# Side-chain changes in a nanobody directed at an acyl carrier protein

The starting design was a 122-residue nanobody (VHH), modelled against the helical face and neighbouring loops of an acyl carrier protein from Burkholderiales. All structures and outcomes were computed, so every effect on binding is a prediction and none is a measurement.

Target sequence: MTTTTLAGIRQAVIDSVQAIAPEADFAALDPRRPFREELDLDSFDFLNVLIELHARLGVEIPEADYARVGTLEALLAYLAARLDARSGP

Starting design: QVQLAESGGGLVQAGGSLRLSCAASGRGATITNMGWFRQAPGKERDFVAGINLSRGSIYYADSVKGRFTITRDNYKNTLYLQMDSLKPEDTAVYYCKGLVRDLGTGRTERVWGQGTLVTVSS

Residues are numbered sequentially along each chain, without an antibody numbering scheme. The binder's framework residues Phe37 and Phe47 rested against target Phe44, with Phe37 also reaching target Asp42. In CDR2, Asn52, Arg55 and Tyr59 gathered around target Ile51; Asn52 also hydrogen-bonded to target Asn48, and Tyr59 lay against target Leu47.

In CDR3, Lys97 formed salt bridges with target Asp42 and Asp45, while Arg110 paired with target Glu23 and Asp45 and hydrogen-bonded to the backbone of Asp40. Binder Leu99 and Thr108 leaned on target Ile20 and Pro22, respectively. Framework Asp62 sat near a like charge, target Glu63.

Each candidate was made from and compared with the working design, meaning the best one up to that point. All changes were to the binder.

## 1. Met34 to Glu

Changing Met34 to Glu in CDR1 was predicted to leave binding about the same. Methionine only grazed target Phe44, and glutamate did likewise, so the new charge displaced no substantial contact. A hydrogen bond appeared between binder Asn33 and target Asn48 without evident benefit, and the change was not kept.

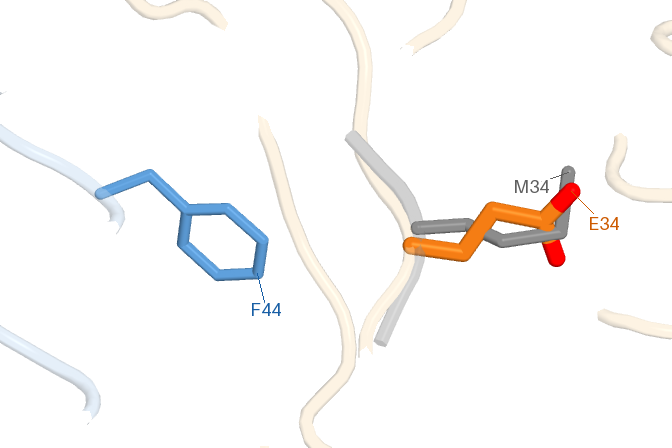
Met34 to Glu is shown near target Phe44, with the old side chain in gray, the new one in orange and target residues in blue. Here and below, any dashes link polar atoms that lie close in one sampled model; some don't hold up in repeat predictions, and the text doesn't count them.

## 2. Gly35 to His and Gly50 to Gln

This candidate combined Gly35 to His in CDR1 with Gly50 to Gln in CDR2, and was predicted to diminish binding greatly. Both glycines had lain at the fringe of target Phe44, and the altered nanobody could not be placed reliably on the target. Having no side chains, the glycines may have left room for the target's ring, although either change could have caused the loss. Both glycines stayed.

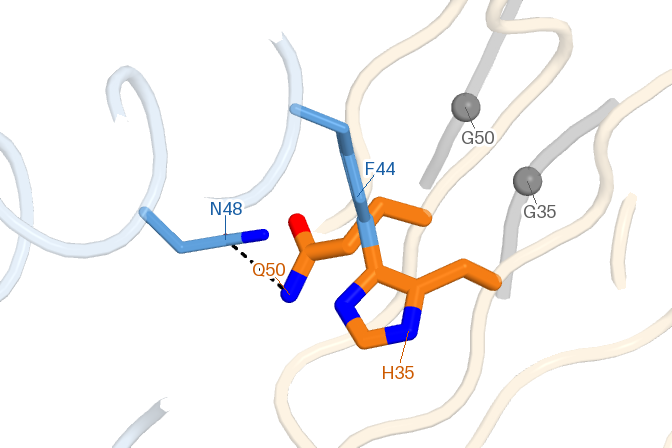
Gly35 to His and Gly50 to Gln are shown with target Phe44 and Asn48.

## 3. Asn33 to Tyr

Replacing Asn33 with Tyr in CDR1 was predicted to boost binding. The short asparagine had only brushed target Ile20, Phe44 and Asn48, whereas tyrosine packed against them and hydrogen-bonded to target Asp45. The ring probably filled underused space, with a polar tip suited to the acid beside this greasy patch. The candidate became the working design.

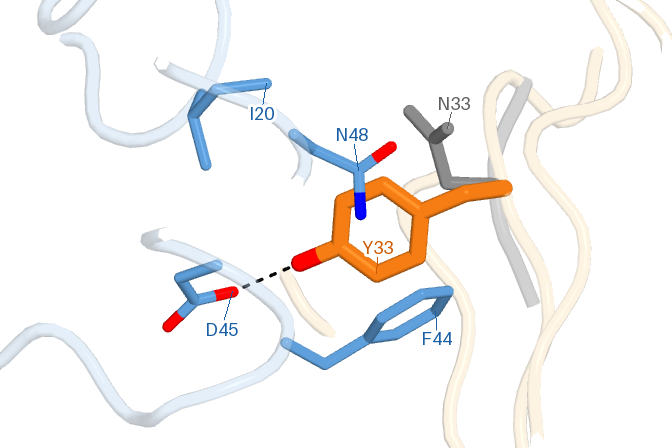
Asn33 to Tyr is shown among target Ile20, Phe44, Asp45 and Asn48.

## 4. Tyr33 to Phe and Ile51 to Tyr

Tyr33 to Phe in CDR1, together with binder Ile51 to Tyr in CDR2, was predicted to diminish binding sharply. No dependable binding pose emerged. Phenylalanine lacks the hydroxyl available for bonding to target Asp45, and the bulky tyrosine replaced an isoleucine that had scarcely reached target Phe44. A lost bond or a distorted CDR2 could explain the result, and neither change was adopted.

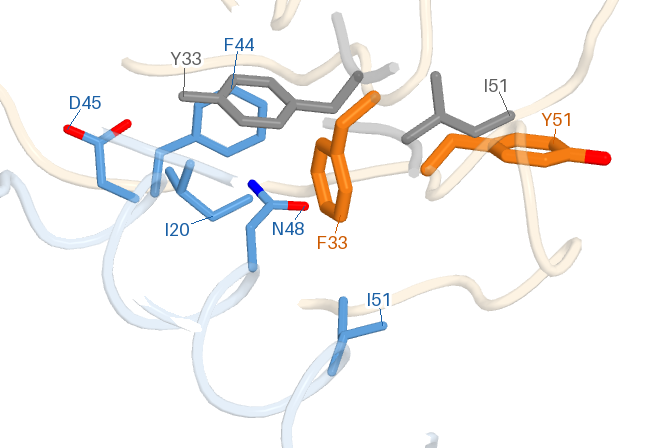
Tyr33 to Phe and binder Ile51 to Tyr are shown with target Ile20, Phe44, Asp45, Asn48 and Ile51.

## 5. Tyr59 to Arg and Arg110 to Leu

Pairing Tyr59 to Arg in CDR2 with Arg110 to Leu in CDR3 was predicted to diminish binding greatly. The position of the nanobody became uncertain. The first change put a charge where a ring had covered target Leu47 and Ile51; the second removed the charge that had engaged target Glu23 and Asp45. Each plausibly mismatched its surroundings, but this candidate could not separate them and was dropped.

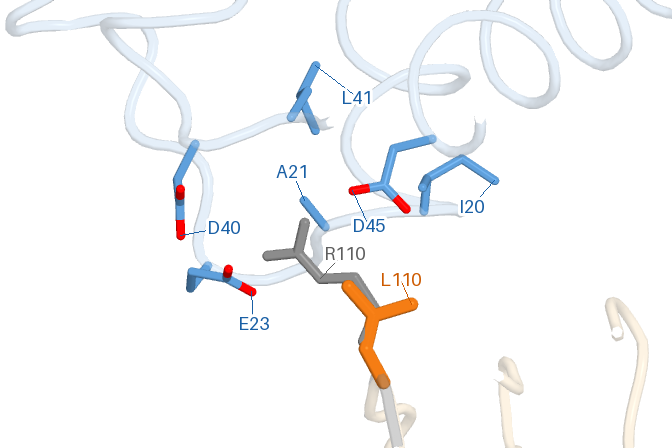
Arg110 to Leu is shown on the earlier design's pose, near target Glu23, Asp40 and Asp45.

## 6. Met34 to Phe and Gly35 to Met

With Met34 changed to Phe and Gly35 to Met in CDR1, binding was predicted to diminish steeply. Both original residues had made only glancing contact with target Phe44, and the larger pair gave no credible complex. As in candidate 2, filling position 35 accompanied a large loss, which suggested crowding, though a second change was present each time. The pair was discarded.

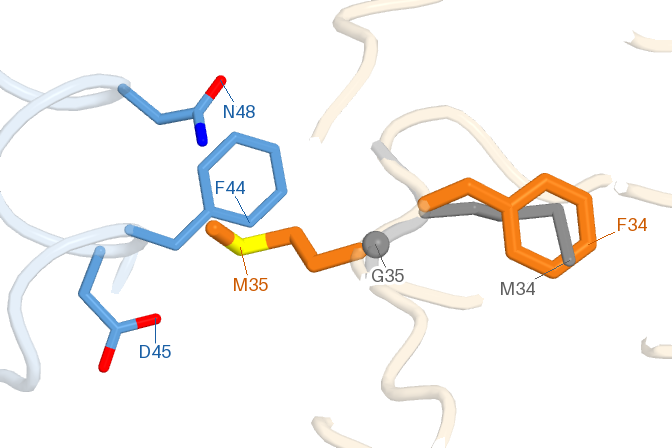
Met34 to Phe and Gly35 to Met are shown on the earlier design's pose, with target Phe44, Asp45 and Asn48.

## 7. Thr108 to Ile

The CDR3 change Thr108 to Ile was predicted to diminish binding. Threonine had rested on target Pro22, while the isoleucine candidate had no well-defined pose. A nonpolar side chain would ordinarily suit proline, so the extra length may have been the difficulty. Thr108 was retained.

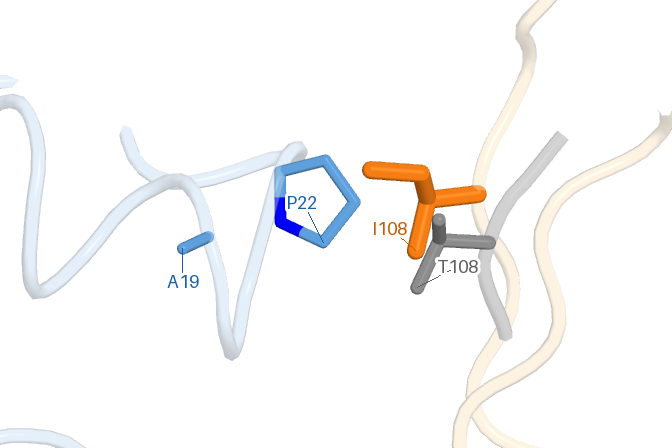
Thr108 to Ile is shown beside target Ala19 and Pro22.

## 8. Thr108 to Val

Changing Thr108 to Val made little difference to predicted binding. Valine, which is close to threonine in size and shape, preserved the packing on target Pro22. Taken with candidate 7, this suggested that size mattered more here than the hydroxyl. The working design was unchanged.

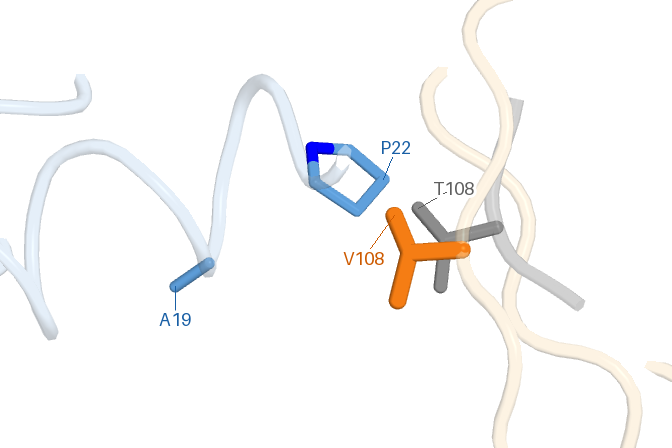
Thr108 to Val is shown beside target Ala19 and Pro22.

## 9. Met34 to Glu and Arg101 to Gln

Met34 to Glu in CDR1 and Arg101 to Gln in CDR3 were together predicted to boost binding. Position 34 still only skimmed target Phe44, and neither residue at 101 contacted the target consistently, so the local contacts did not explain the gain. Elsewhere, binder Arg55 acquired a salt bridge with target Glu60. Glu34 had been neutral by itself, but in a design lacking Tyr33, so credit could not be assigned to Gln101 alone. Both changes were carried forward.

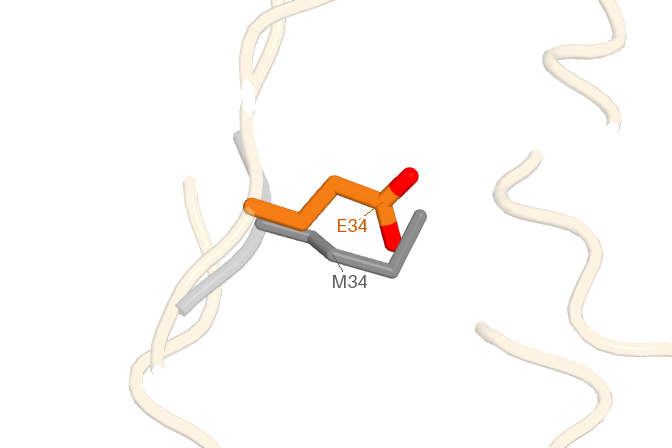
Met34 to Glu is shown, with no target residue close enough to be drawn.

## 10. Arg110 to Leu

On its own, Arg110 to Leu in CDR3 was predicted to diminish binding greatly. Leucine could replace neither the salt bridges to target Glu23 and Asp45 nor the hydrogen bond to the Asp40 backbone, and the complex lost any reliable pose. This acidic region appeared to need arginine's reach and charge, a requirement that could also account for candidate 5. Arg110 stayed.

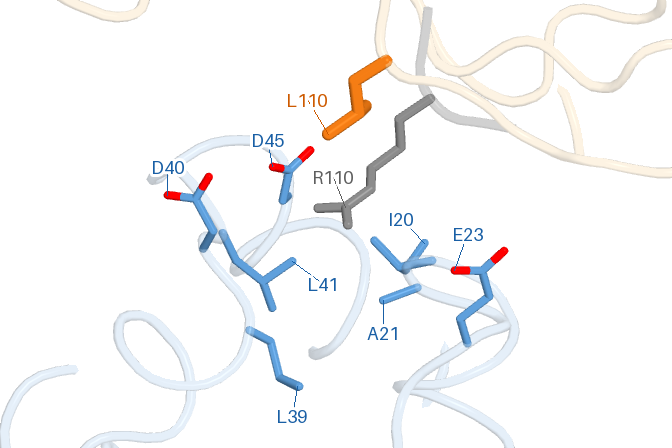
Arg110 to Leu is shown with target Ile20, Ala21, Glu23, Leu39, Asp40, Leu41 and Asp45.

## 11. Ile51 to Tyr and Lys97 to His

Combining binder Ile51 to Tyr in CDR2 with Lys97 to His in CDR3 was predicted to diminish binding severely. No convincing pose remained. Histidine is shorter than lysine and mostly uncharged at neutral pH, making it a poor substitute in the salt bridges to target Asp42 and Asp45. However, Tyr51, at the margin of target Phe44, was shared with candidate 4 and might have contributed to both losses. Neither change was kept.

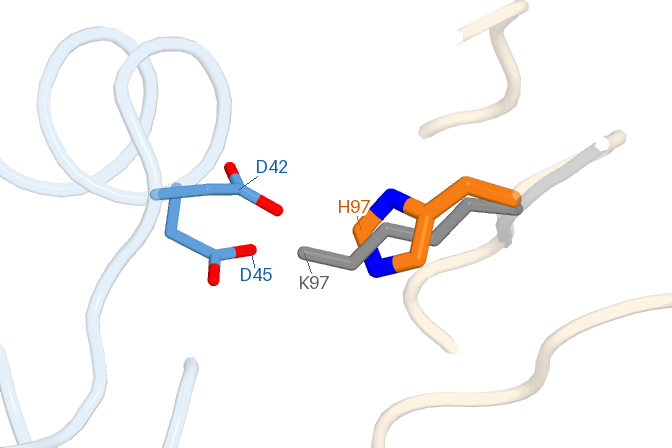
Lys97 to His is shown on the earlier design's pose, with target Asp42 and Asp45.

## 12. Asn52 to Tyr and Tyr59 to Phe

The CDR2 changes Asn52 to Tyr and Tyr59 to Phe were predicted to boost binding. Asn52 had hydrogen-bonded to target Asn48 and touched target Ile51. Tyr52 spread across target Ile20, Asn48, Ile51 and Glu52, hydrogen-bonding to the glutamate instead. Tyr59 had by then been packing only on target Leu47, whereas Phe59 also reached target Phe44 and Ile51.

Binder Tyr33 gained a hydrogen bond to the target's Ile20 backbone. Binder Arg55 switched its salt bridge from target Glu60 to Glu52, which brought it near the like-charged target Arg56. Broader aromatic coverage of the nonpolar surface was a plausible source of the gain, and both changes entered the working design.

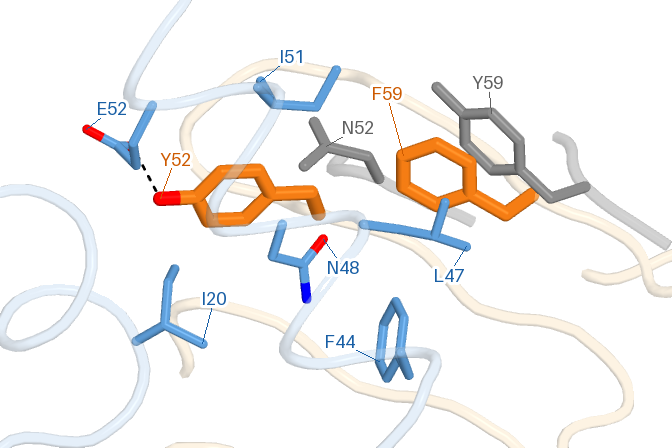
Asn52 to Tyr and Tyr59 to Phe are shown with target Ile20, Phe44, Leu47, Asn48, Ile51 and Glu52.

## 13. Tyr52 to Asn and Arg55 to Val

Predicted binding held roughly steady when Tyr52 was changed to Asn and Arg55 to Val in CDR2. Asn52 resumed its narrower contact with target Asn48 and Ile51. Val55 still packed on target Ile51, giving up both the attraction to target Glu52 and the repulsion from target Arg56.

Binder Tyr33 lost its bond to the target's Ile20 backbone. Binder Leu99 and Thr108 left target Pro22, and Thr108 hydrogen-bonded to the backbone of target Ala19. That bond and the relief of repulsion may have offset the losses. The candidate was not adopted.

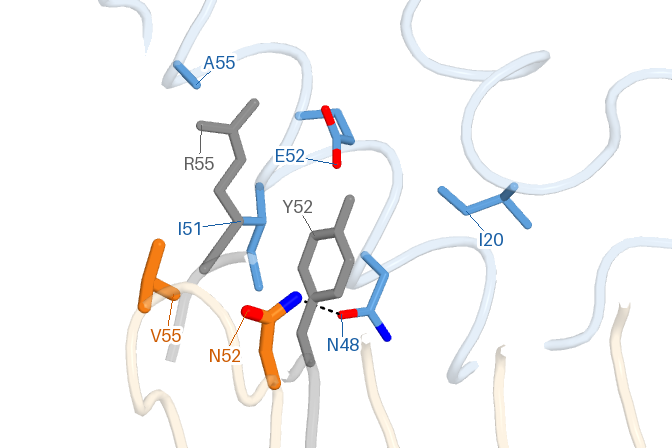
Tyr52 to Asn and Arg55 to Val are shown with target Ile20, Asn48, Ile51, Glu52 and Ala55.

## 14. Thr32 to Asn and Phe59 to Tyr

Thr32 to Asn in CDR1, combined with Phe59 to Tyr in CDR2, was predicted to diminish binding. Where threonine had made no stable contact, Asn32 hydrogen-bonded to the backbone of target Ala19. Tyr59 kept target Phe44 and Ile51 but lost Leu47, and binder Tyr33 lost its bond to target Asp45 and its packing on Asn48. These losses apparently outweighed both the new bond and the separation of binder Arg55 from target Arg56. The pair was set aside.

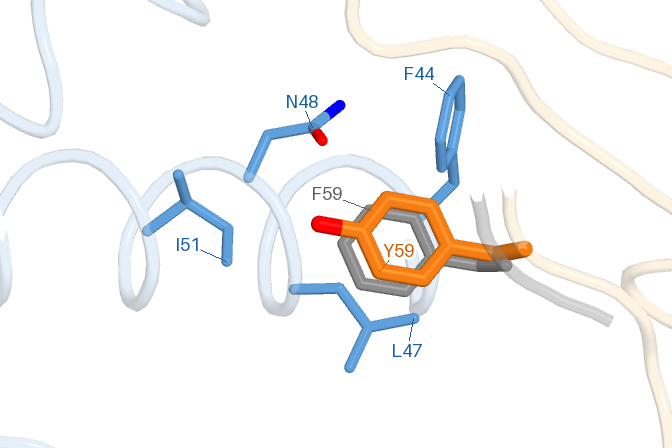
Phe59 to Tyr is shown with target Phe44, Leu47, Asn48 and Ile51.

## 15. Thr32 to Asn

Made singly, Thr32 to Asn was predicted to diminish binding greatly. The nanobody no longer docked reliably, although Thr32 had had no lasting contact with the target. The contacts offered no explanation, but the threonine may have helped shape CDR1 next to Tyr33. The loss in candidate 14 therefore could not simply be charged to Tyr59. Thr32 remained.

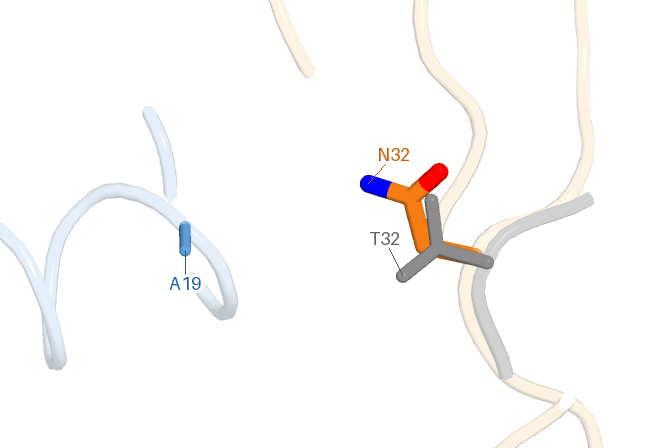
Thr32 to Asn is shown on the earlier design's pose, near target Ala19.

## 16. Tyr52 to Asn and Leu103 to Arg

Changing Tyr52 to Asn in CDR2 and Leu103 to Arg in CDR3 was predicted to diminish binding. Neither residue at 103 engaged the target steadily. Asn52 bonded to target Asn48 and touched target Ile51, but no longer reached target Ile20 or Glu52. Binder Tyr33 lost its bond to the target's Ile20 backbone, and binder Arg55 parted from target Glu52 and Arg56. The smaller footprint may have gone uncompensated here, unlike in candidate 13, though an indirect effect of Arg103 was not excluded. Neither change was retained.

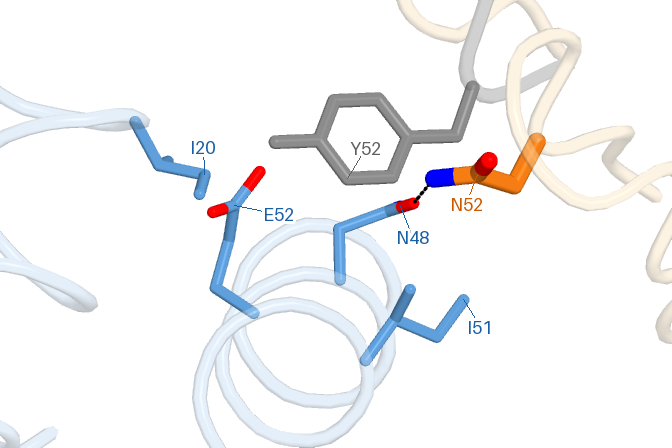
Tyr52 to Asn is shown with target Ile20, Asn48, Ile51 and Glu52.

## The final design and what the target favors

Candidate 12 was the best overall, carrying Asn33 to Tyr, Met34 to Glu, Asn52 to Tyr, Tyr59 to Phe and Arg101 to Gln. Together these were predicted to boost binding greatly over the starting design, and the modelled interface was moderately confident.

Final design: QVQLAESGGGLVQAGGSLRLSCAASGRGATITYEGWFRQAPGKERDFVAGIYLSRGSIFYADSVKGRFTITRDNYKNTLYLQMDSLKPEDTAVYYCKGLVQDLGTGRTERVWGQGTLVTVSS

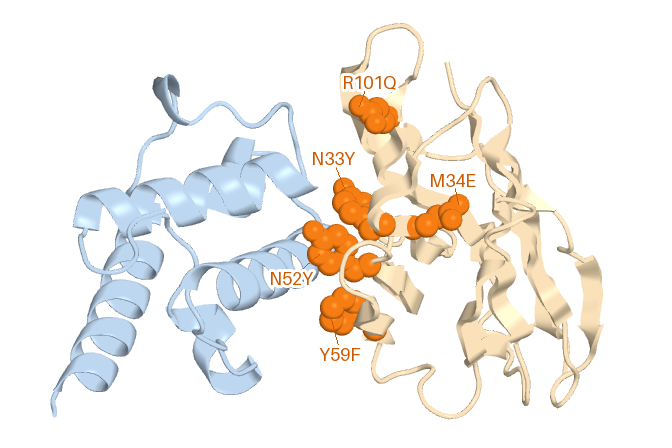
The final complex is shown with the target in pale blue, the binder in pale orange and the side chains that differ from the start as orange spheres.

The predictions favored aromatic side chains over the target's Ile20, Phe44, Leu47 and Ile51. Binder Tyr33 had the clearest support, combining packing with hydrogen bonds. Tyr52 and Phe59 helped as a pair, alongside the untested framework residues Phe37 and Phe47, although Asn52 was tolerated with Val55. The target's acidic Glu23, Asp42 and Asp45 favored long, positive partners: Arg110 and, less certainly, Lys97. Against target Pro22, a compact threonine or valine suited binder position 108.

The predictions argued against leucine at binder position 110, isoleucine at 108 and asparagine at 32, even though position 32 made no steady contact in the final design. They also counselled caution over enlarging binder Gly35, Gly50 or Ile51, which brought large losses but was tried only alongside other changes.